The target was a putative pre-16S rRNA nuclease from Bacillota, possibly a single domain of the full protein. Its binding site combined a helical surface with a neighbouring strand and loop.

Target sequence: MQRVVGLDVGNKTIGVAVSDPLGLTAQGVTVLKRSQLTADVEAVINILERYQTQEVVIGLPLNMNGTKGPQAQVAEDFGAALQEQGIKISFIDERLTSVAAERVLLAGDVRRAKRKQVIDMLAAQLILEVYLQRRQAK

The starting design was a 68-residue minibinder: DDERRRAEYERRKRALLRIHRAIKAELVAALLRALRQGEDPDEANEKYQRENRRVNQLGRDLIVEIAQ

Predicted starting complex, target first:
Amino acid sequence: MQRVVGLDVGNKTIGVAVSDPLGLTAQGVTVLKRSQLTADVEAVINILERYQTQEVVIGLPLNMNGTKGPQAQVAEDFGAALQEQGIKISFIDERLTSVAAERVLLAGDVRRAKRKQVIDMLAAQLILEVYLQRRQAK
Amino acid sequence: DDERRRAEYERRKRALLRIHRAIKAELVAALLRALRQGEDPDEANEKYQRENRRVNQLGRDLIVEIAQ
């Protein structure tokens, strides 16, 4: 078995989480500050090399009615860039998780940047946990 | 008889994972509550990450044990 990396891809940051080697549990790792697509992809690839994996799951923030919005396009564009590098990409519809609701609850009042980093890291972990749970149910 | 043992293993695994997920959900709720109440985000996250690692390790250990 190999680890899986979970990503919460936004315009300014990428939350990162990783599974254990058995693919049973997830833990938040870091939040990357975005700069340019090529550099961001390299930063993620370096993390993948550190954890010896080629498998990534990305949260897909769809609108409530199932249509894609600008945030979903950002996640898909990043996923496509990773796929071009030979990385196995899966998407998890964020409506299947509580991560979307929790982000809304915390976004209502602008807080300190550190709170945002905590939420982005947690989001990546929750996305990965849903992926692992679905894989275990099969 | 092997079918019965496999079915019992799967039942125990599902029950354990359900409990494990419930415990993890409580940790997430506590973290979000702390952030909402204005607690220091770094301290709240450090406590959460420590507890999450502990609960993850316990879950892995129990799954491995029931597989044996």

Binder helix 1 lay mainly against the target's helical surface, which includes Val118, Leu122 and Glu129, while helix 2 also reached the target's loop and strand from Asp20 to Gln27. All structures and binding outcomes were computed, and none was tested experimentally. Each mutant was made from, and compared with, the best design so far, called the baseline.

## Mutant 1

Predicted affinity following K24D+L35D+V64I was much lower, and no reliable pose emerged. In the baseline, binder Lys24 formed a salt bridge with target Glu129, and Leu35 packed against target Arg115 and Ile119. The aspartates probably introduced charge repulsion at the first site and removed hydrophobic packing at the second. Binder Val64 had only grazed the target.

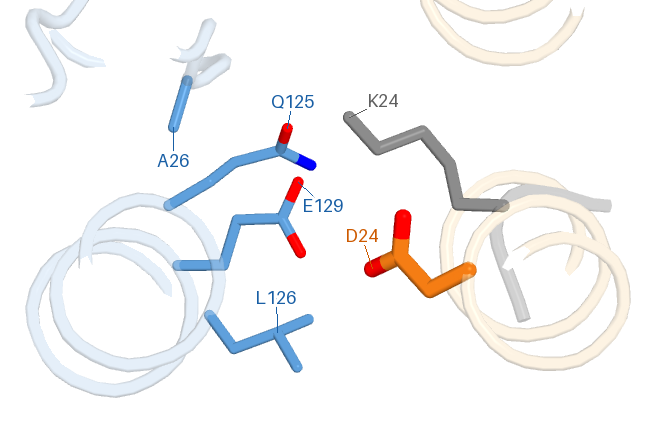
K24D laid onto the baseline pose near target Gln125 and Glu129, with the old side chain gray, the new one orange and target residues blue. These views use one predicted model apiece and draw its polar contacts as dashes; some don't hold up in repeat predictions, and the text doesn't count them.

## Mutant 2

R21T+K24R+R60N was predicted to weaken binding. Binder Arg24 preserved the salt bridge to target Glu129, but the shorter Thr21 hydrogen-bonded to target Gln133 without reaching Gln136. Binder Asn60 gave up the arginine's packing against target Asp20 and hydrogen bond to Thr25, so lost reach may explain the decline.

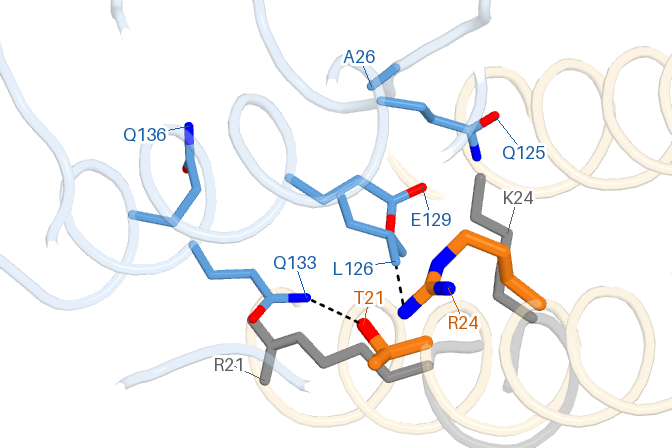
K24R and R21T near target Glu129, Gln133 and Gln136.

## Mutant 3

With N52S+R60I, the binder was expected to hold the target much more tightly, and this mutant became the baseline. Binder Ile60 packed against target Asp20 and Thr25, suggesting that a nonpolar side chain could serve in place of a hydrogen bond there. Binder Ser52 kept the bond to target Gln27 but dropped those to Gln125 and the Ala26 backbone. Binder Leu17 also gained packing against target Gln136.

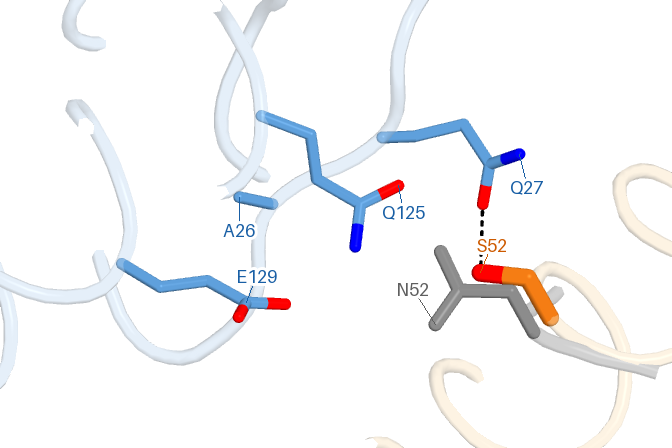
N52S near target Ala26, Gln27 and Gln125.

## Mutant 4

The computed change for K24Q+V28H was a decrease in affinity. Neutral Gln24 lost the binder lysine's salt bridge to target Glu129 and its hydrogen bond to the Ala26 backbone. Binder His28 kept the valine's contact with target Leu122, reached Leu126 and hydrogen-bonded to Glu129, apparently without compensating.

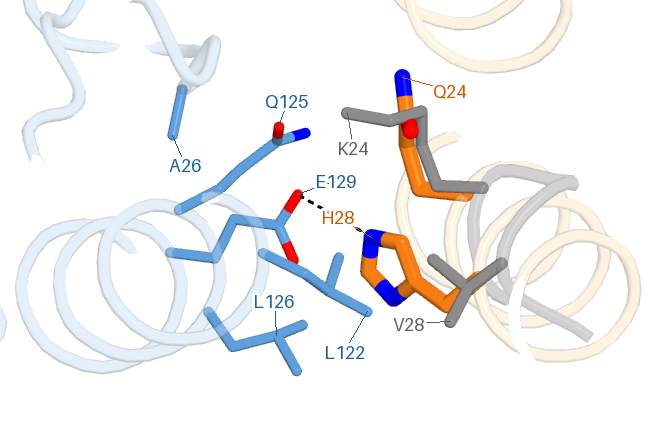
V28H and K24Q near target Ala26, Leu122, Leu126 and Glu129.

## Mutant 5

Modelled affinity after R36M+P41R+N45T fell sharply. Binder Pro41 had packed against target Lys114 and Arg115, whereas Arg41 bonded to the Lys114 backbone and touched Val118, bringing a possibly unfavorable positive charge to a basic patch. Binder Thr45 largely lost the asparagine's packing against target Val118, while Met36 gained contact with target Asp109.

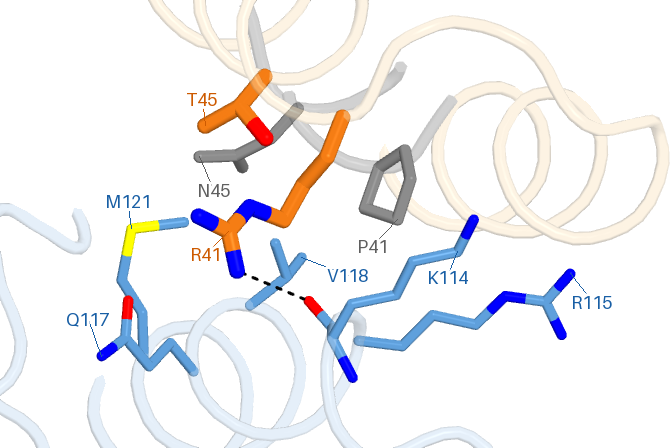
P41R and N45T near target Lys114, Arg115 and Val118.

## Mutant 6

L35N+Q49R+I60K was predicted to weaken binding greatly and yielded no dependable pose. It replaced the binder's two aliphatic side chains at positions 35 and 60 with polar ones, and removed the glutamine that bonded to target Gln27. Like the earlier aspartate, asparagine at position 35 may have been too polar for the surface around target Ile119.

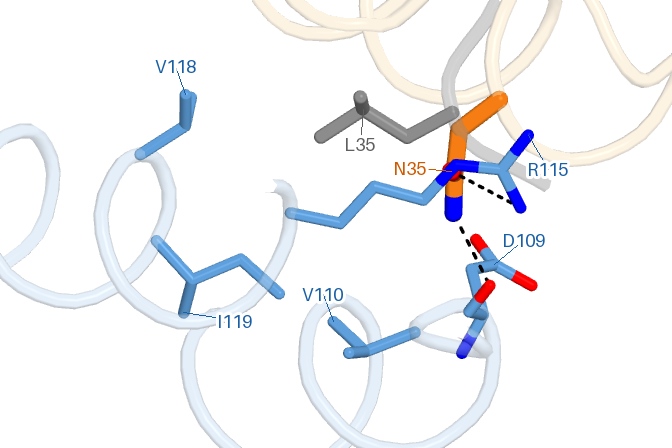
L35N near target Arg115, Val118 and Ile119.

## Mutant 7

Carrying V28M+R36N, the binder was expected to bind more loosely. Binder Met28 packed against target Leu126 as well as Leu122, while Asn36 lost the arginine's faint contacts with target Leu105 and Leu106. These contacts did not clearly explain the decline.

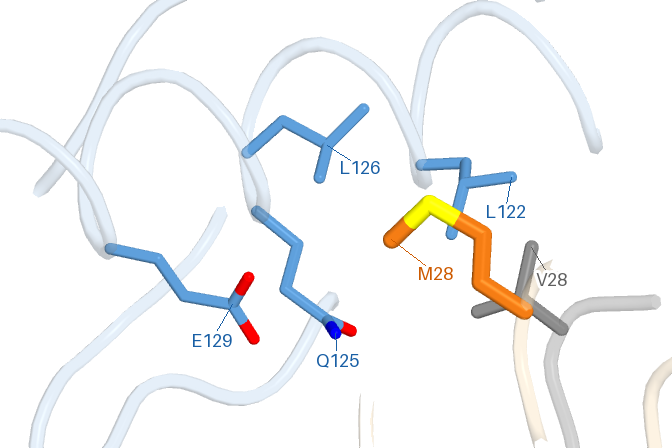
V28M near target Leu122 and Leu126.

## Mutant 8

For L17G+R21T+L32Q, the calculations indicated a large drop in affinity. Binder Gly17 lost the packing against target Gln136, and Thr21 traded packing against target Gln133 for a hydrogen bond. Binder Gln32 bonded to target Glu102 and touched Leu106 but left Leu122. The new polar contacts seemed a poor exchange for the leucines' packing.

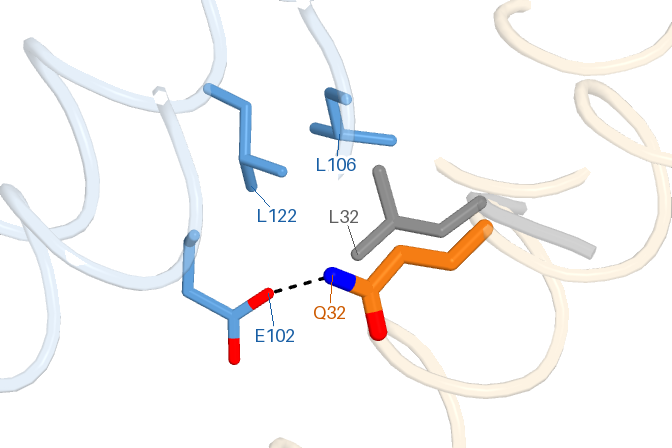
L32Q near target Glu102, Leu106 and Leu122.

## Mutant 9

Predicted affinity following A22K+E43V+Y48H was higher, and all three substitutions entered the baseline. Binder positions 22 and 43 made no stable target contact before or after. Binder His48 only brushed target Leu122 and Gln125, where the tyrosine had packed and hydrogen-bonded, respectively. The contacts therefore left the gain unexplained.

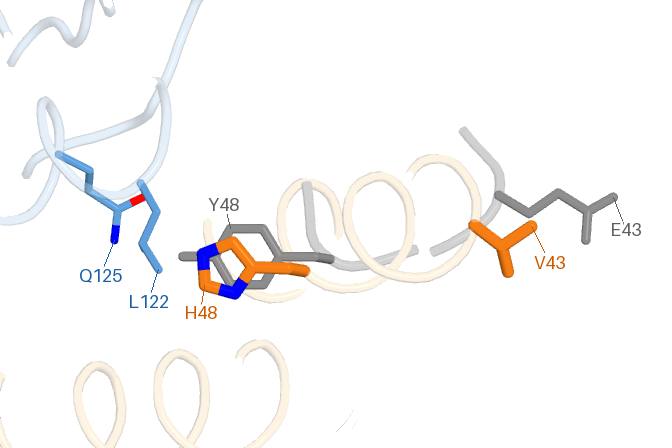
Y48H and E43V, shown with target Leu122 and Gln125.

## Mutant 10

L31I+P41A+Q49E was predicted to weaken binding substantially. Binder Ile31 retained target Val118 but lost Leu122. Binder Ala41 touched only target Arg115, whereas the proline had also covered Arg111 and Lys114. Binder Glu49 lost the hydrogen bond to target Gln27, perhaps because a carboxylate cannot donate one as an amide can.

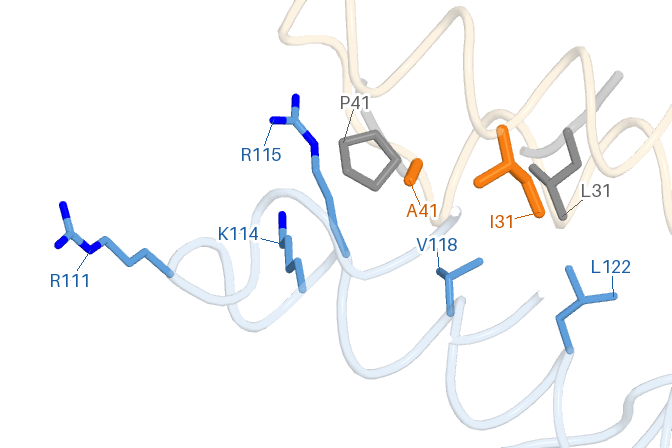
P41A and L31I near target Arg111, Lys114, Arg115, Val118 and Leu122.

## Mutant 11

With L17H+P41G+N56Q, the binder was expected to bind far more loosely, and its placement was uncertain. Binder Asn56 had packed against target Thr25 and hydrogen-bonded to Gln27 and the Ala26 backbone, an arrangement that a longer amide might not fit. The mutant also removed the binder's Leu17 and Pro41, both packing residues.

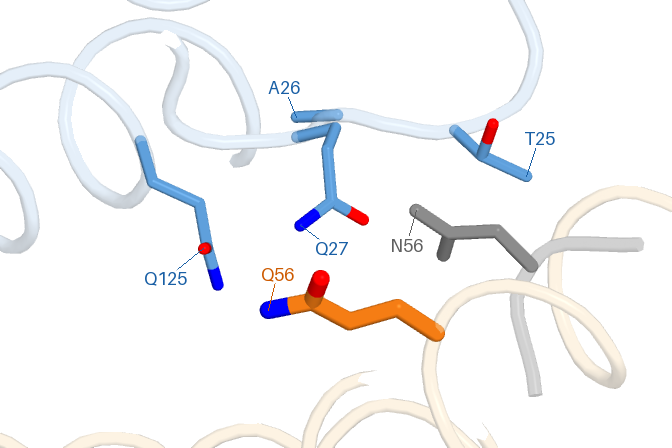
N56Q laid onto the baseline pose near target Thr25, Ala26 and Gln27.

## Mutant 12

The computed effect of L17I+E39D was a steep decrease in affinity. Binder Ile17 still packed against target Gln136, and Asp39, in the binder's loop, lost only a marginal contact with target Arg111. Binder Leu35 and Arg36 lost packing against target Arg115 and Glu102, respectively, but the contacts gave no clear reason for so large a drop.

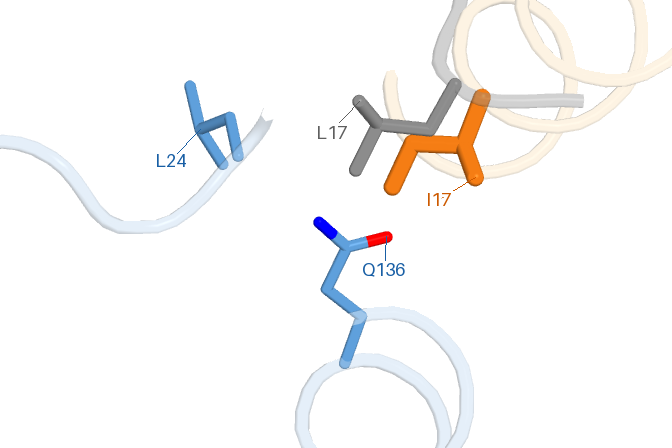
L17I near target Leu24 and Gln136.

## Mutant 13

Modelled affinity after I19E+N45L+G59A rose, and this mutant became the baseline. Binder Leu45 packed against target Met121 as well as Val118, plausibly suiting this hydrophobic patch better than asparagine. Binder Ala59 grazed target Thr25 and may have steadied helix 2, while position 19 remained out of contact. Binder Leu35 shifted from target Arg115 and Ile119 to Val118, and Gln49 gained a bond to the target's Gly28 backbone.

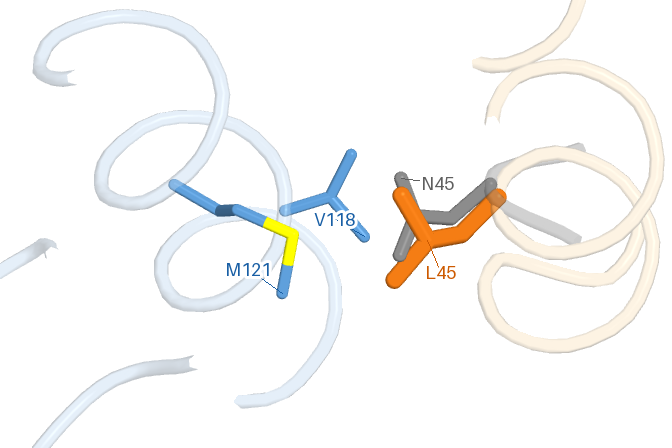
N45L near target Val118 and Met121.

## Mutant 14

L17R+R21Y+G38D was predicted to weaken binding severely, with no trustworthy pose. Binder Leu17 and Arg21 had packed against target Gln136 and Gln133, respectively, and Gly38 had lain near target Arg115. Altered packing or a less flexible binder loop could have been responsible.

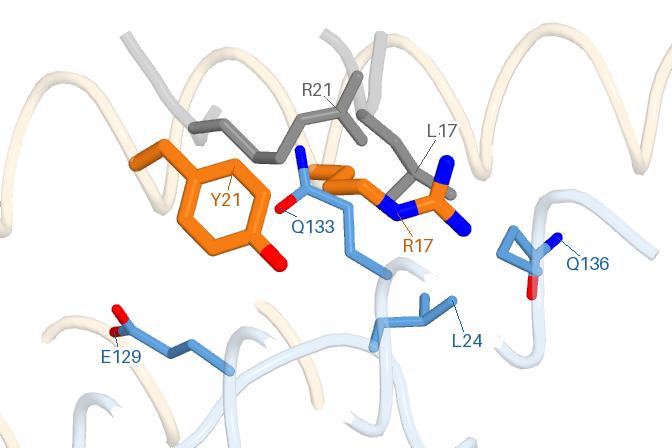
L17R and R21Y near target Gln133 and Gln136.

## Mutant 15

Carrying V28Y+L32T+I63M, the binder was expected to grip the target less tightly. Binder Tyr28 hydrogen-bonded to target Gln125 and Glu129, and Thr32 to target Glu102, but both lost their packing against target Leu122. Binder Met63 kept the contact with target Leu24. Binder Leu31 and Leu35 also lost target Val118, suggesting a disturbed hydrophobic core at the interface.

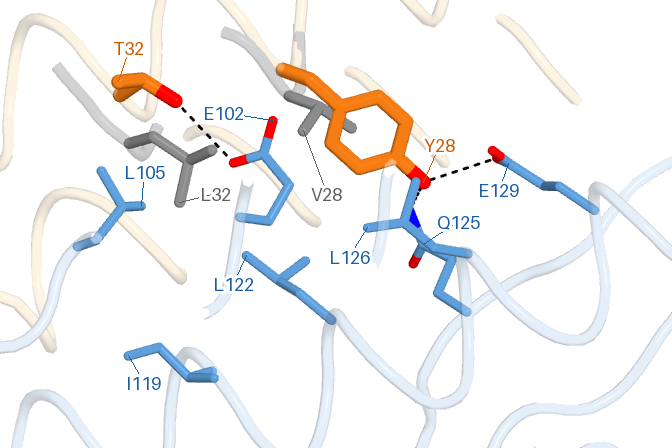
V28Y and L32T near target Glu102, Leu122, Gln125 and Glu129.

## Mutant 16

For K13L+L45N+V64T, the calculations showed a large loss of affinity. Restoring asparagine at binder position 45 kept target Val118 but lost Met121, consistent with a preference for leucine there. Binder positions 13 and 64 lost only faint contacts with target Leu24 and Leu22, respectively.

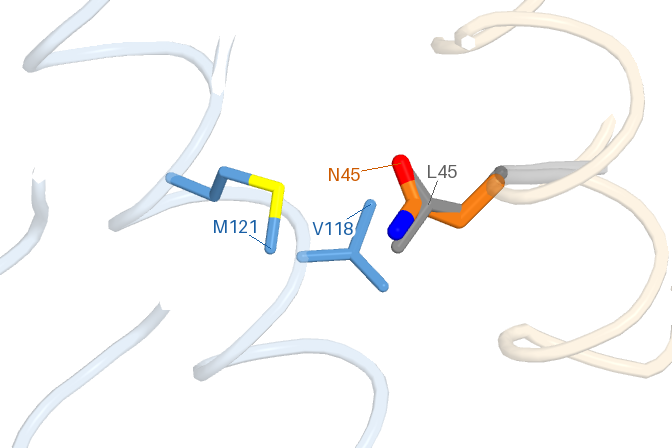
L45N near target Val118 and Met121.

## Mutant 17

Predicted affinity following V28F+D42S+I60P was much lower. Binder Phe28 packed against target Glu102, Leu106 and Leu126 instead of Leu122, while Leu31 and Leu35 again lost target Val118. Binder Ser42 gave up the salt bridge to target Lys114. Binder Pro60 kept the isoleucine's contacts but may have strained helix 2.

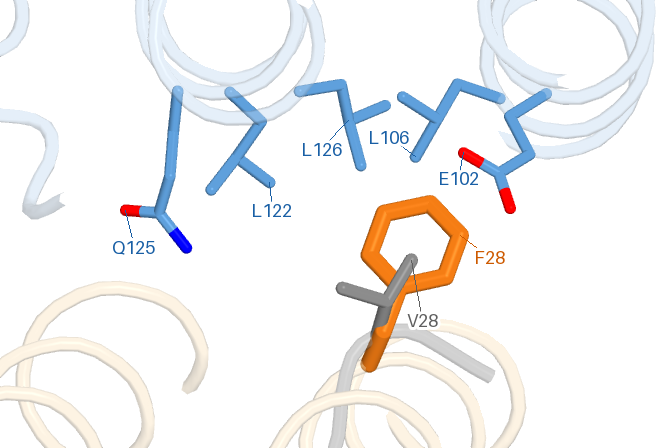
V28F near target Glu102, Leu106, Leu122 and Leu126.

## Mutant 18

Q49N+N56G+I60V was predicted to weaken binding greatly and gave no reliable pose. It shortened three binder side chains that had contacted target Asp20 and the strand from Thr25 to Gly28. Glycine at position 56 had no side chain to bond with, which probably weakened the hold on that strand.

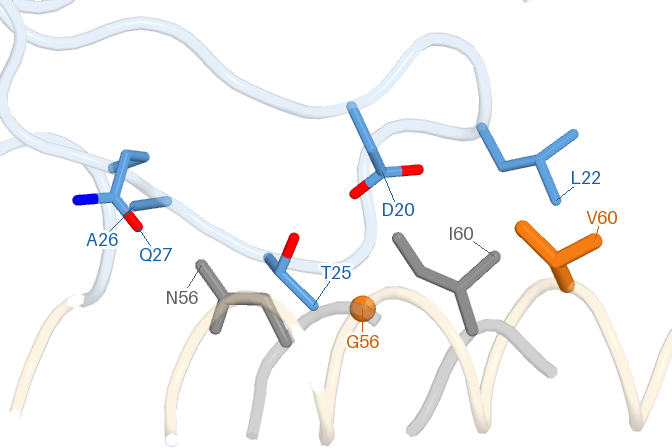
N56G and I60V laid onto the baseline pose near target Asp20, Thr25, Ala26 and Gln27.

## Final design and target preferences

Mutant 13 was the best design, with a confidently modelled interface and much stronger predicted binding than the start. It carried I19E+A22K+E43V+N45L+Y48H+N52S+G59A+R60I.

Final sequence: DDERRRAEYERRKRALLREHRKIKAELVAALLRALRQGEDPDVALEKHQRESRRVNQLAIDLIVEIAQ

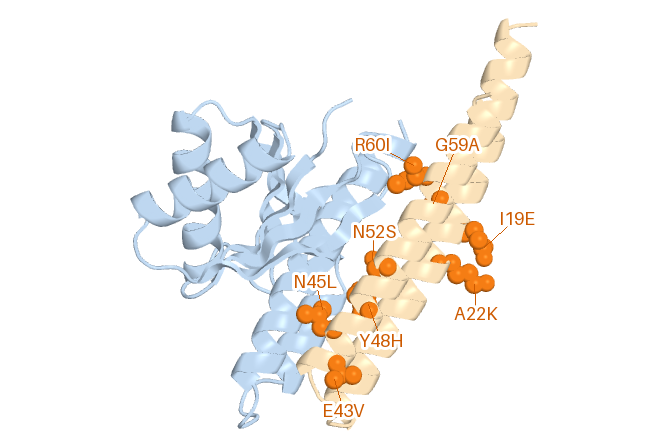
The whole final complex, with the target pale blue, the binder pale orange and side chains that differ from the start as orange spheres.

No substitution was tested alone, so preferences at individual positions remain inferences. The predictions favored aliphatic side chains over target Val118, Met121 and Leu122, supplied by binder Val28, Leu31, Leu32, Leu35 and Leu45. Around this patch they favored charge pairing, with binder Lys24 against target Glu129 and Asp42 against target Lys114, alongside packing by binder Pro41. The target strand was best served by hydrogen bonds from binder Gln49, Ser52 and Asn56. At the edges, binder Ile60 covered target Asp20 and Thr25, while Leu17 and Arg21 packed against target Gln136 and Gln133.

The predictions argued against larger side chains at binder position 28, polar ones at 32, 35 and 45, loss of the positive charge at 24, and replacement of Leu17, Pro41, Gln49 or Asn56. They did not favor new hydrogen bonds gained at the expense of packing against target Val118 and Leu122.